Sequence variants of a minibinder against a bacterial serine protease

A proline at the start of an exposed strand marks the site on this bacterial serine protease, and a 65-residue minibinder is modelled with a strand and a helix closed around it. All structures and outcomes here are computed predictions, and none is measured in the laboratory.

Target sequence: MSGLVTVIPTVRESVTAILRLHVVKPETVKKGKARPASIGAALAGSAFCVVADRYLVTAFHILNDGKPRDPKDKFYAFVVPQNGDHAFHFPVVSFPVERSDLDIAILEVGPCATAGVHIPAIPVSFDAHADGTRVGTLGFPAPEIAGINLDQQGNYRGGQFFLKSHANEGIVSAQYVIGGVQVYELNVGWHHGESGGPIVTLTDQPVAFSLMQHYRNVKSPHGVVAGPHRGCGLSMVRREITALGIPKAIGV

Starting binder: GKKYVVKLKEFRVVIMKKLDDLVDFIEDEIEEDPSIVKIIVSNLQFDKDSGDWQVILHIYSLQEQ

Modelled complex:
């Protein structure tokens, strides 16, 4: 039986951090004085690769806080090799799937500028995974940006980040279909930056069948606490995944 | 009742030709968003390719918990 220690090395390099760059203020002149340009930078969430070097699955809400994506925003996927001390960036070049109703997006990446740097894929499962299925999650919790350099057009050119994916082990606490949506609730939680990271089986051949999406805060006698953490099943976007030619996997 | 905490709102890259412009920028930000309670200025760099100064602002605001 494979545990998280065994599964992490096989899936970790397929999980990326997502940087969002958005222009907050263009360079301008106000009352005869120059006003500098400013660009908001956020490590907005996580994603995972389902076609090597090409397609990543993530949560839709990381693209613009649940609102439609701003076409002027720029996104980058960061890969941290298991033995490396560098993060490598892949530009996001298109958004072939944006399902706000399911909180799922699929991103297309272009190549890393550094030769020989790749993002391997995790197989996807569309199967229903029963209550009690042992799972792992991987994602990048809300990291800090220590430094970032942009070019004149606001494109990312480099930076200093601390990027270490966090893994959690748990179970499917409840699987159900509501309103036609397959839902998985887990007994483990995640931080906002981990949204978009995969939920994988803890088996000899791990498969991703869901993703870390969102949670609802609930009121308690002791204040507001986080409610159950949920993700929808990747089966909900089976047609989109098939149309993109993303290989299917049979999960265990 | 509702609780408010100080949390990081965002990292902002400010791109300017002159460092002196930073003060006006910060004043504008505070005027535009009164929930801002702290701004930490860090990572001052001169980008030789663009001829611009860049800084990161760590902007903290009061946010509903």
């Amino acid at each position: 039986m494979s545990g998280l220690v065994t599964v992490i090395p096989t899936v970790r390099e397929s999980v990326t951090a997502i940087l969002r760059l958005h222009v907050v203020k263009p360079e301008t002149v106000k009352k005869g004085k120059a006003r500098p340009a400013s660009i908001g930078a956020a490590l907005a969430g996580s994603a995972f690769c389902v076609v090597a070097d090409r397609y990543l699955v993530t949560a839709f809400h990381i693209l613009n806080d649940g609102k439609p994506r701003d076409p002027k925003d720029k996104f980058y996927a960061f890969v941290v090799p298991q033995n490396g001390d560098h993060a490598f960036h892949f530009p996001v070049v298109s958004f072939p799937v944006e399902r706000s109703d399911l909180d799922i997006a699929i991103l297309e990446v272009g190549p890393c500028a550094t030769a020989g740097v790749h993002i391997p894929a995790i197989p996807v499962s569309f199967d229903a995974h029963a209550d009690g299925t042992r799972v792992g999650t991987l994602g990048f919790p809300a990291p800090e940006i220590a430094g970032i350099n942009l070019d004149q057009q606001g494109n990312y050119r480099g930076g200093q980040f601390f990027l270490k994916s966090h893994a959690n082990e748990g179970i499917v606490s409840a699987q159900y279909v509501i309103g036609g949506v397959q839902v998985y609730e887990l007994n483990v939680g995640w931080h906002h930056g981990e949204s978009g990271g995969p939920i994988v089986t803890l088996t000899d051949q791990p498969v991703a069948f869901s993703l870390m999406q969102h949670y609802r805060n609930v009121k308690s006698p002791h204040g507001v606490v986080a409610g159950p953490h949920r993700g929808c099943g990747l089966s909900m976007v089976r047609r989109e995944i098939t149309a993109l030619g993303i290989p299917k996997a049979i999960g265990v | 009742g509702k609780k408010y905490v100080v949390k990081l709102k965002e990292f902002r890259v400010v791109i300017m030709k002159k460092l002196d412009d930073l003060v006006d920028f910060i004043e504008d930000e505070i005027e535009e968003d009164p929930s801002i309670v702290k701004i930490i200025v860090s990572n001052l760099q001169f980008d030789k390719d663009s001829g611009d100064w860049q800084v990161i602002l760590h902007i903290y605001s009061l946010q509903e918990q």

The proline is the target's Pro36. Beside it, binder residues Phe11, Val13 and Ile15 pair backbone to backbone with target Ala41, Ile39 and Ala37. Acidic side chains on the binder's helix face target Lys25, Lys30 and Arg35, while the binder's later strands lie against the target segment around Ile148. Each mutant is made from, and compared with, the running best, initially the starting binder.

(1) With asparagine in place of Phe11 and phenylalanine in place of Val13, the mutant ranks about level with the start. Both positions keep their backbone pairing. Asn11 gives up contact with target Glu144 but adds a hydrogen bond to target Ala41, and Phe13 reaches target Ile39 and Ile148 as well as Leu150. Gains and losses may cancel, and neither edit is kept.

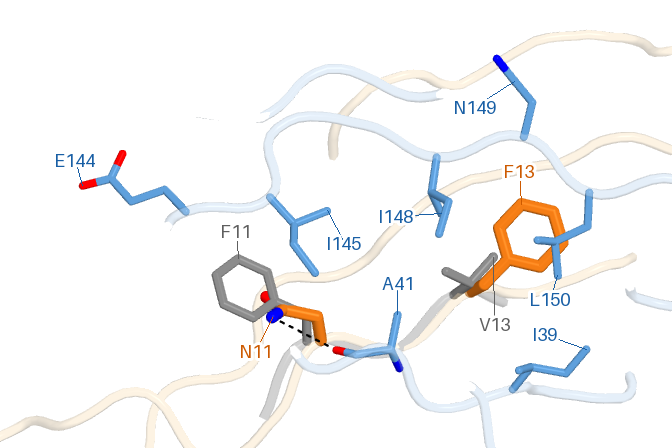
Asparagine in place of Phe11 and phenylalanine in place of Val13 (old side chains gray, new ones orange), with target Ile39, Ala41, Ile145, Ile148 and Leu150 in blue. Here and below, any dashes link polar atoms that lie close in one sampled model; some don't hold up in repeat predictions, and the text doesn't count them.

(2) Arginine in place of Asp47 leaves predicted binding essentially unchanged. The salt bridge to target Arg157 gives way to a hydrogen bond with the backbone of target Leu150, so that charge pair appears replaceable. The running best stands.

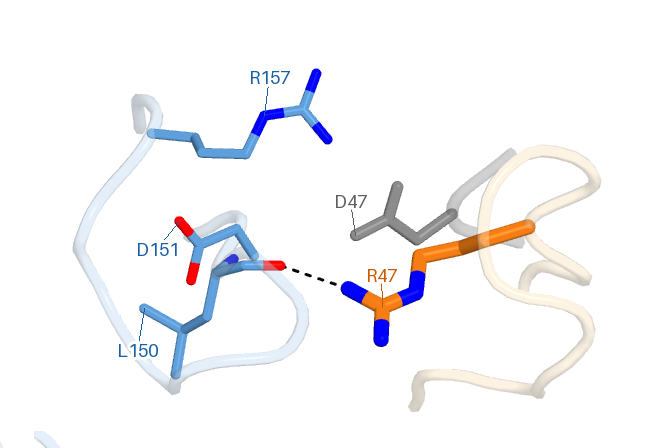
Arginine in place of Asp47, near target Leu150, Asp151 and Arg157.

(3) The mutant with tyrosine in place of Phe25 and aspartate in place of Gln54 ranks lower and is set aside. In the running best, Phe25 rests on target Pro36 and Ser38, and Gln54 hydrogen-bonds to the backbone of target Leu150. The mutant cannot be placed reliably on the target, so its contacts cannot show which edit is responsible.

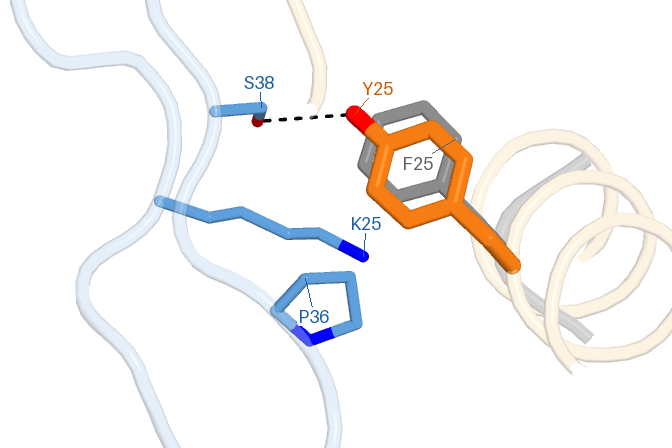
Tyrosine in place of Phe25, with target Lys25, Pro36 and Ser38.

(4) With methionine in place of Val13 and isoleucine in place of Glu29, predicted binding is reduced. Val13 ordinarily touches target Leu150, and Glu29 pairs with target Lys25. Isoleucine cannot form that salt bridge, a plausible cost, but the mutant's position is uncertain and methionine may also contribute. Both edits are dropped.

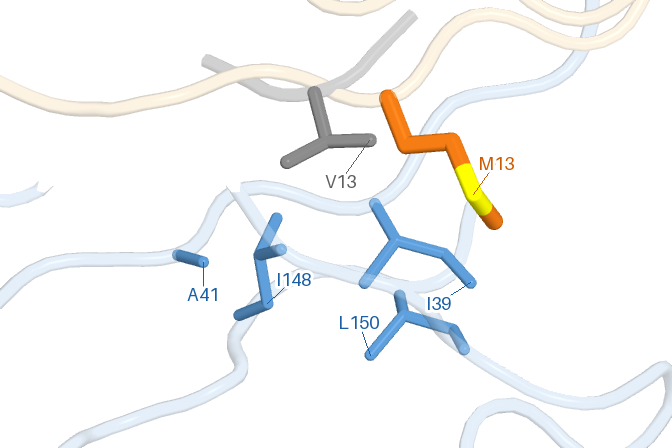
Methionine in place of Val13, among target Ile39, Ala41, Ile148 and Leu150.

(5) Glutamate in place of Val13, together with methionine in place of Val14, ranks far lower and is not kept. The valines lie against target Leu150 and Pro36, respectively, and no dependable arrangement emerges for the mutant. A charge facing the hydrophobic patch around target Leu150 is a likely cause, although the edits are not separated.

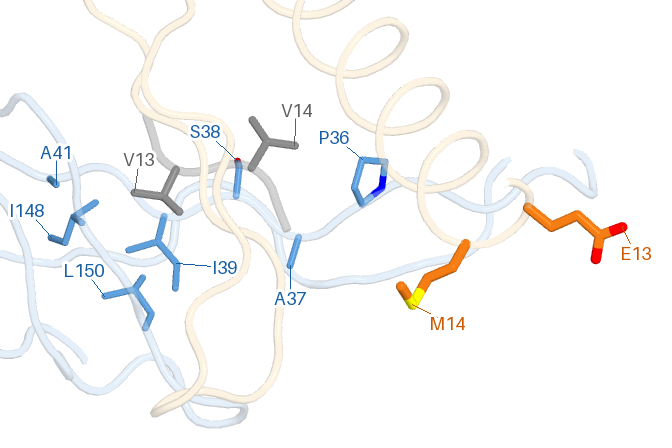
Glutamate in place of Val13 and methionine in place of Val14, overlaid on the earlier design's pose beside target Pro36, Ile39, Ile148 and Leu150.

(6) The modelled interface improves with tyrosine in place of Phe25 and arginine in place of Asp52. Tyr25 keeps the ring against target Pro36 and Ser38 and adds a hydrogen bond to that serine, which binder Arg12 relinquishes. Arg52 forms a salt bridge with target Glu27, where the like-charged aspartate has no lasting contact. Either edit or both may help, and this mutant becomes the running best.

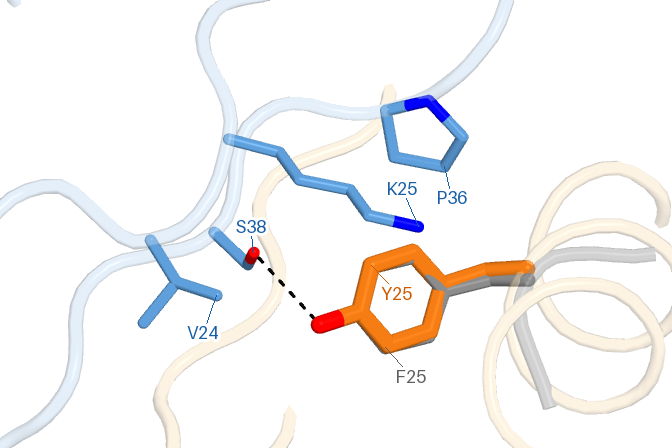
Tyrosine in place of Phe25, beside target Val24, Lys25, Pro36 and Ser38.

(7) Valine in place of Gln54 is about equal by the score and is not adopted. The hydrogen bond to the backbone of target Leu150 disappears without replacement, so it seems dispensable. Since Tyr25 is also acceptable, the decline in mutant 3 may reflect the introduction of aspartate more than the loss of glutamine.

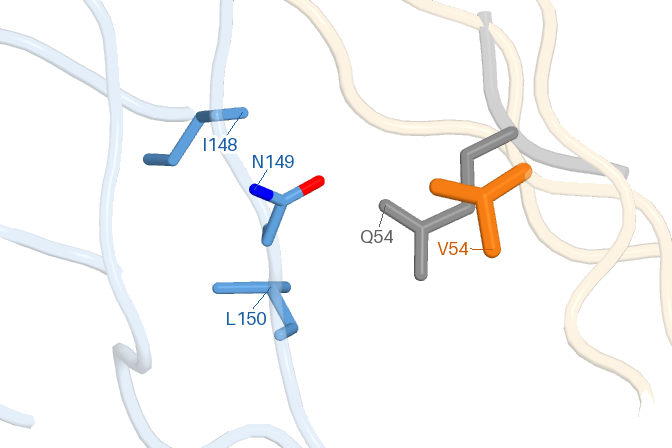
Valine in place of Gln54, near target Ile148, Asn149 and Leu150.

(8) With serine in place of Glu10 and glutamine in place of Val14, the ranking hardly moves. Position 10 loses contact with target Gly40, while position 14 trades packing against target Pro36 for a hydrogen bond to target Ser38. A polar side chain thus seems tolerable at 14, but neither edit is carried forward.

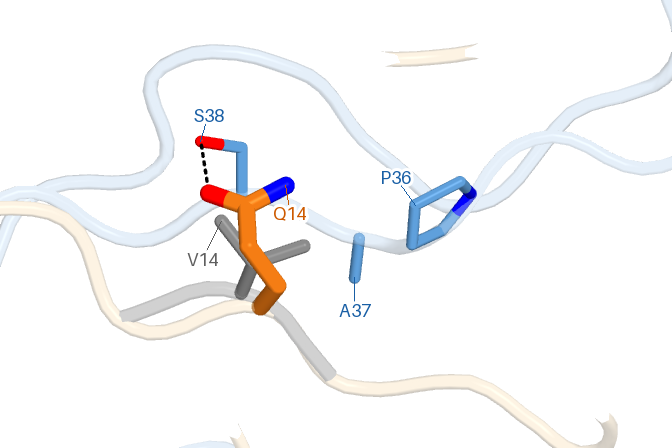
Glutamine in place of Val14, with target Pro36, Ala37 and Ser38.

(9) The mutant bearing tryptophan in place of Arg12 and histidine in place of Asp24 is inferior by the score. Trp12 still touches target Val24 but no longer Ser38, and His24 lies against target Lys33 and Arg35 without aspartate's salt bridges. The bulky indole, the lost charge pairs or both could account for this. The running best is retained.

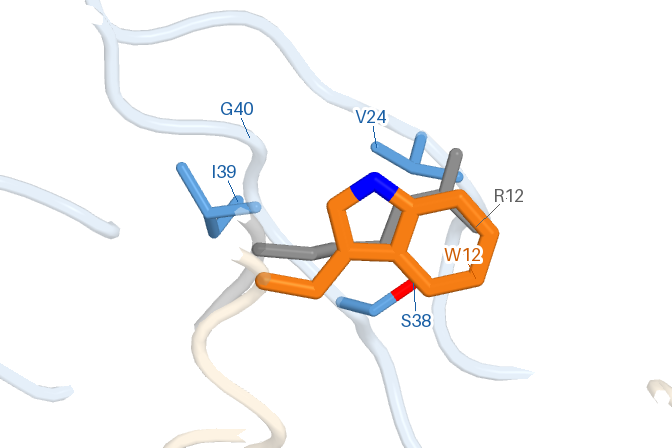
Tryptophan in place of Arg12, near target Val24, Ser38, Ile39 and Gly40.

(10) Methionine in place of Ile56 ranks far higher and gives a new running best. Both side chains contact target Gly147 and Ile148, so their partners alone do not explain the gain. Elsewhere, binder Ser42 and Asn43 gain hydrogen bonds to target Ala146 and Asn149, and binder Phe11 meets target Glu144. Removing a side chain branched next to the backbone may let the surfaces settle together.

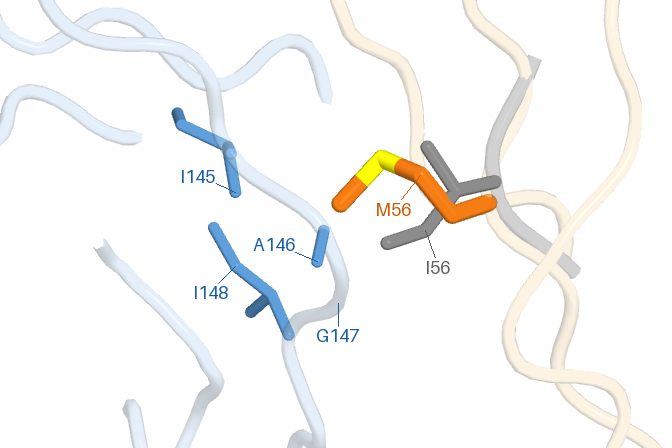
Methionine in place of Ile56, against target Ile145, Ala146, Gly147 and Ile148.

(11) The modelled interface deteriorates with glycine in place of Phe11 and glutamate in place of Ile15. Backbone pairing survives at both positions, but the ring's packing against target Ala41, Glu144 and Ile145 is gone, as are binder Asp49's links to target Gln152 and Arg157. Lost packing or a less stable strand may be responsible. Neither edit is tested alone, and neither is kept.

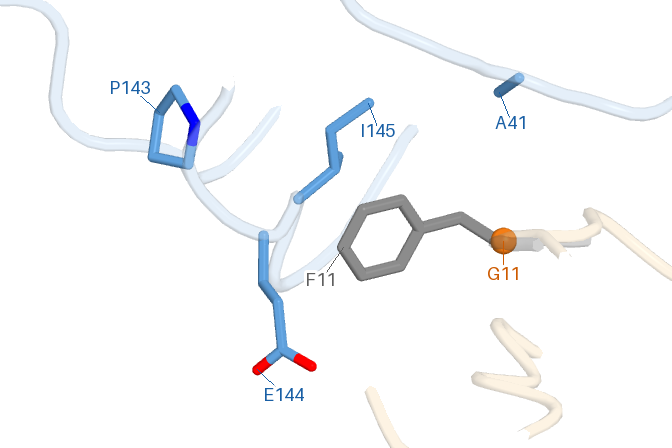
Glycine in place of Phe11, with target Ala41, Pro143, Glu144 and Ile145.

(12) With valine in place of Arg12 and asparagine in place of Met56, predicted binding is improved. Position 12 shifts its contact from target Val24 to Ile39, and position 56 exchanges packing for a hydrogen bond to the backbone of target Ile148. Binder Phe11 now reaches target Gly147 and Ile148. Valine suits a strand, and asparagine, like methionine, is unbranched next to the backbone, so either could contribute. Both enter the running best.

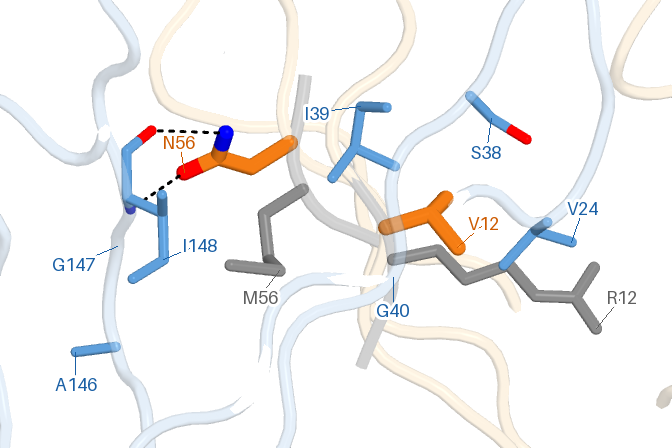
Valine in place of Arg12 and asparagine in place of Met56, with target Val24, Ile39, Gly147 and Ile148.

(13) Glutamine in place of Asp24 and asparagine in place of Gln45 leave the rank much the same and are not retained. Gln24 stays against target Arg35 but loses the salt bridges to it and to Lys33, while Asn45 preserves the hydrogen bond to target Asn149. The charge at binder position 24 appears nonessential.

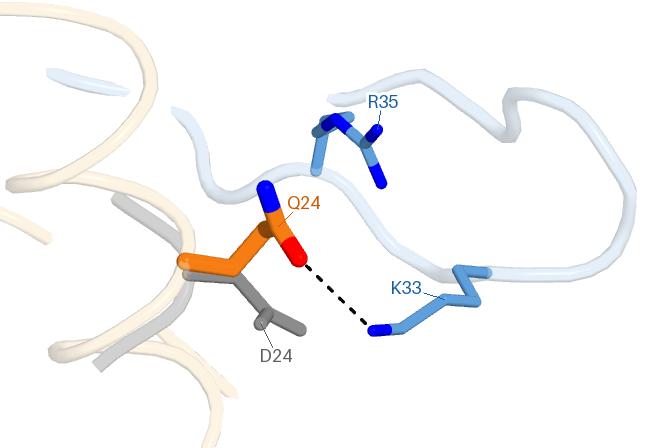
Glutamine in place of Asp24, beside target Lys33 and Arg35.

(14) Proline in place of Glu29 reduces predicted binding and is discarded. The salt bridge to target Lys25 dwindles to a glancing contact. Proline may also distort the helix, but mutant 4 likewise removes this glutamate and ranks lower, which suggests that the charge pair matters.

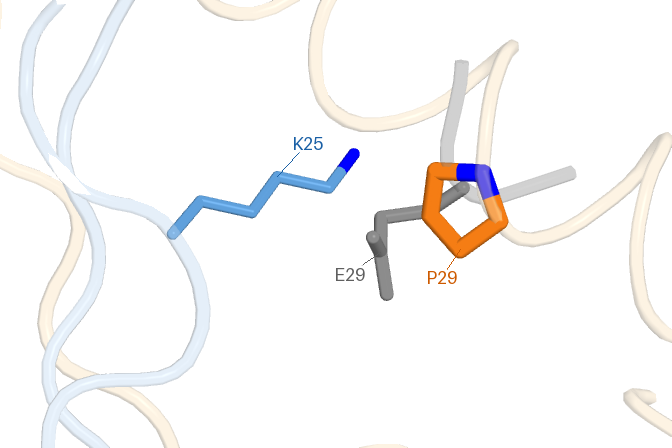
Proline in place of Glu29, near target Lys25.

(15) With histidine in place of Val12 and tryptophan in place of Asp24, predicted binding is about the same, and the running best stands. His12 touches target Val24 instead of Ile39, and Trp24 lies along target Lys33 and Arg35 without salt bridges. This tolerance at 24 points tentatively to Trp12 as the liability in mutant 9.

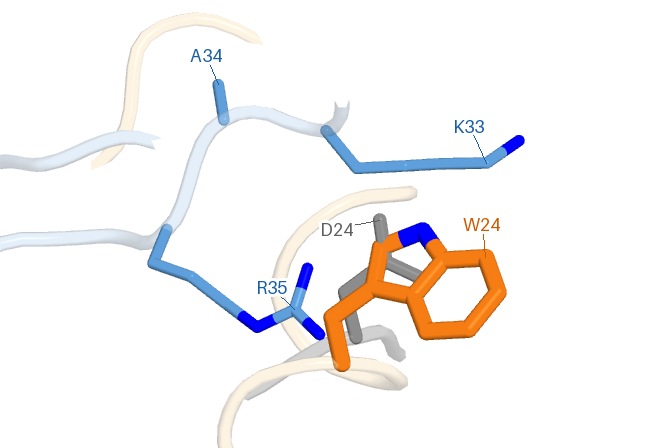
Tryptophan in place of Asp24, with target Lys33, Ala34 and Arg35.

(16) Aspartate in place of Glu10 ranks alongside the running best and is not kept. The glutamate only grazes target Val24 and the shorter aspartate makes no persistent contact, so there is apparently little to lose.

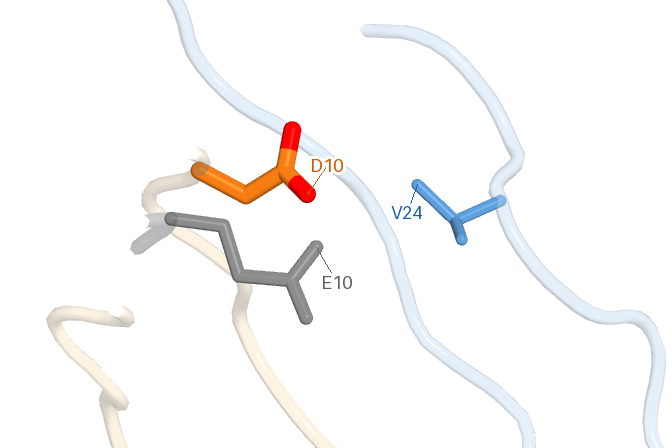
Aspartate in place of Glu10, near target Val24.

(17) Tyrosine in place of Phe46 is comparable by the score. Neither ring engages the target consistently, which probably leaves the added hydroxyl without a partner across the interface. The binder keeps Phe46.

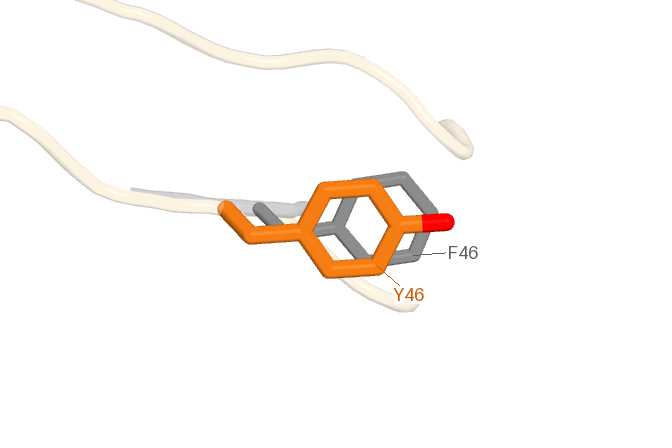
Tyrosine in place of Phe46, with no target residue near enough to be drawn.

The overall best is mutant 12, which ranks far higher than the start. It carries valine in place of Arg12, tyrosine in place of Phe25, arginine in place of Asp52 and asparagine in place of Ile56, and its interface is predicted with confidence.

Final binder: GKKYVVKLKEFVVVIMKKLDDLVDYIEDEIEEDPSIVKIIVSNLQFDKDSGRWQVNLHIYSLQEQ

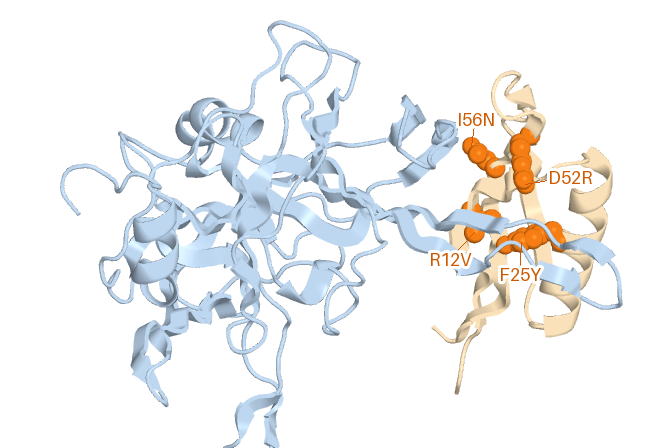
The whole final complex, with the target pale blue, the binder pale orange and side chains that differ from the start as orange spheres.

Against this target, the predictions favor a binder strand whose positions 11, 13 and 15 pair with the backbone of target Ala41, Ile39 and Ala37. Hydrophobic side chains suit this strand, with Phe11 and Val13 covering target Ile145, Ile148 and Leu150, although asparagine at 11 is tolerated alongside phenylalanine at 13. The clearest single preference is at binder position 56, facing target Gly147 and Ile148. Methionine is strongly favored there over isoleucine, and asparagine, which bonds to the target backbone, ranks higher still when accompanied by Val12.

Around this core, the predictions favor tyrosine at 25, over target Pro36 and Ser38, together with arginine at 52, opposite target Glu27. They also favor keeping glutamate at 29, facing target Lys25. Binder positions 10, 24, 45, 46 and 47 appear more permissive. Proline at 29 is disfavored on its own. On the weaker evidence of paired edits, the predictions also argue against acidic residues at 13, 15 or 54, glycine at 11 and tryptophan at 12.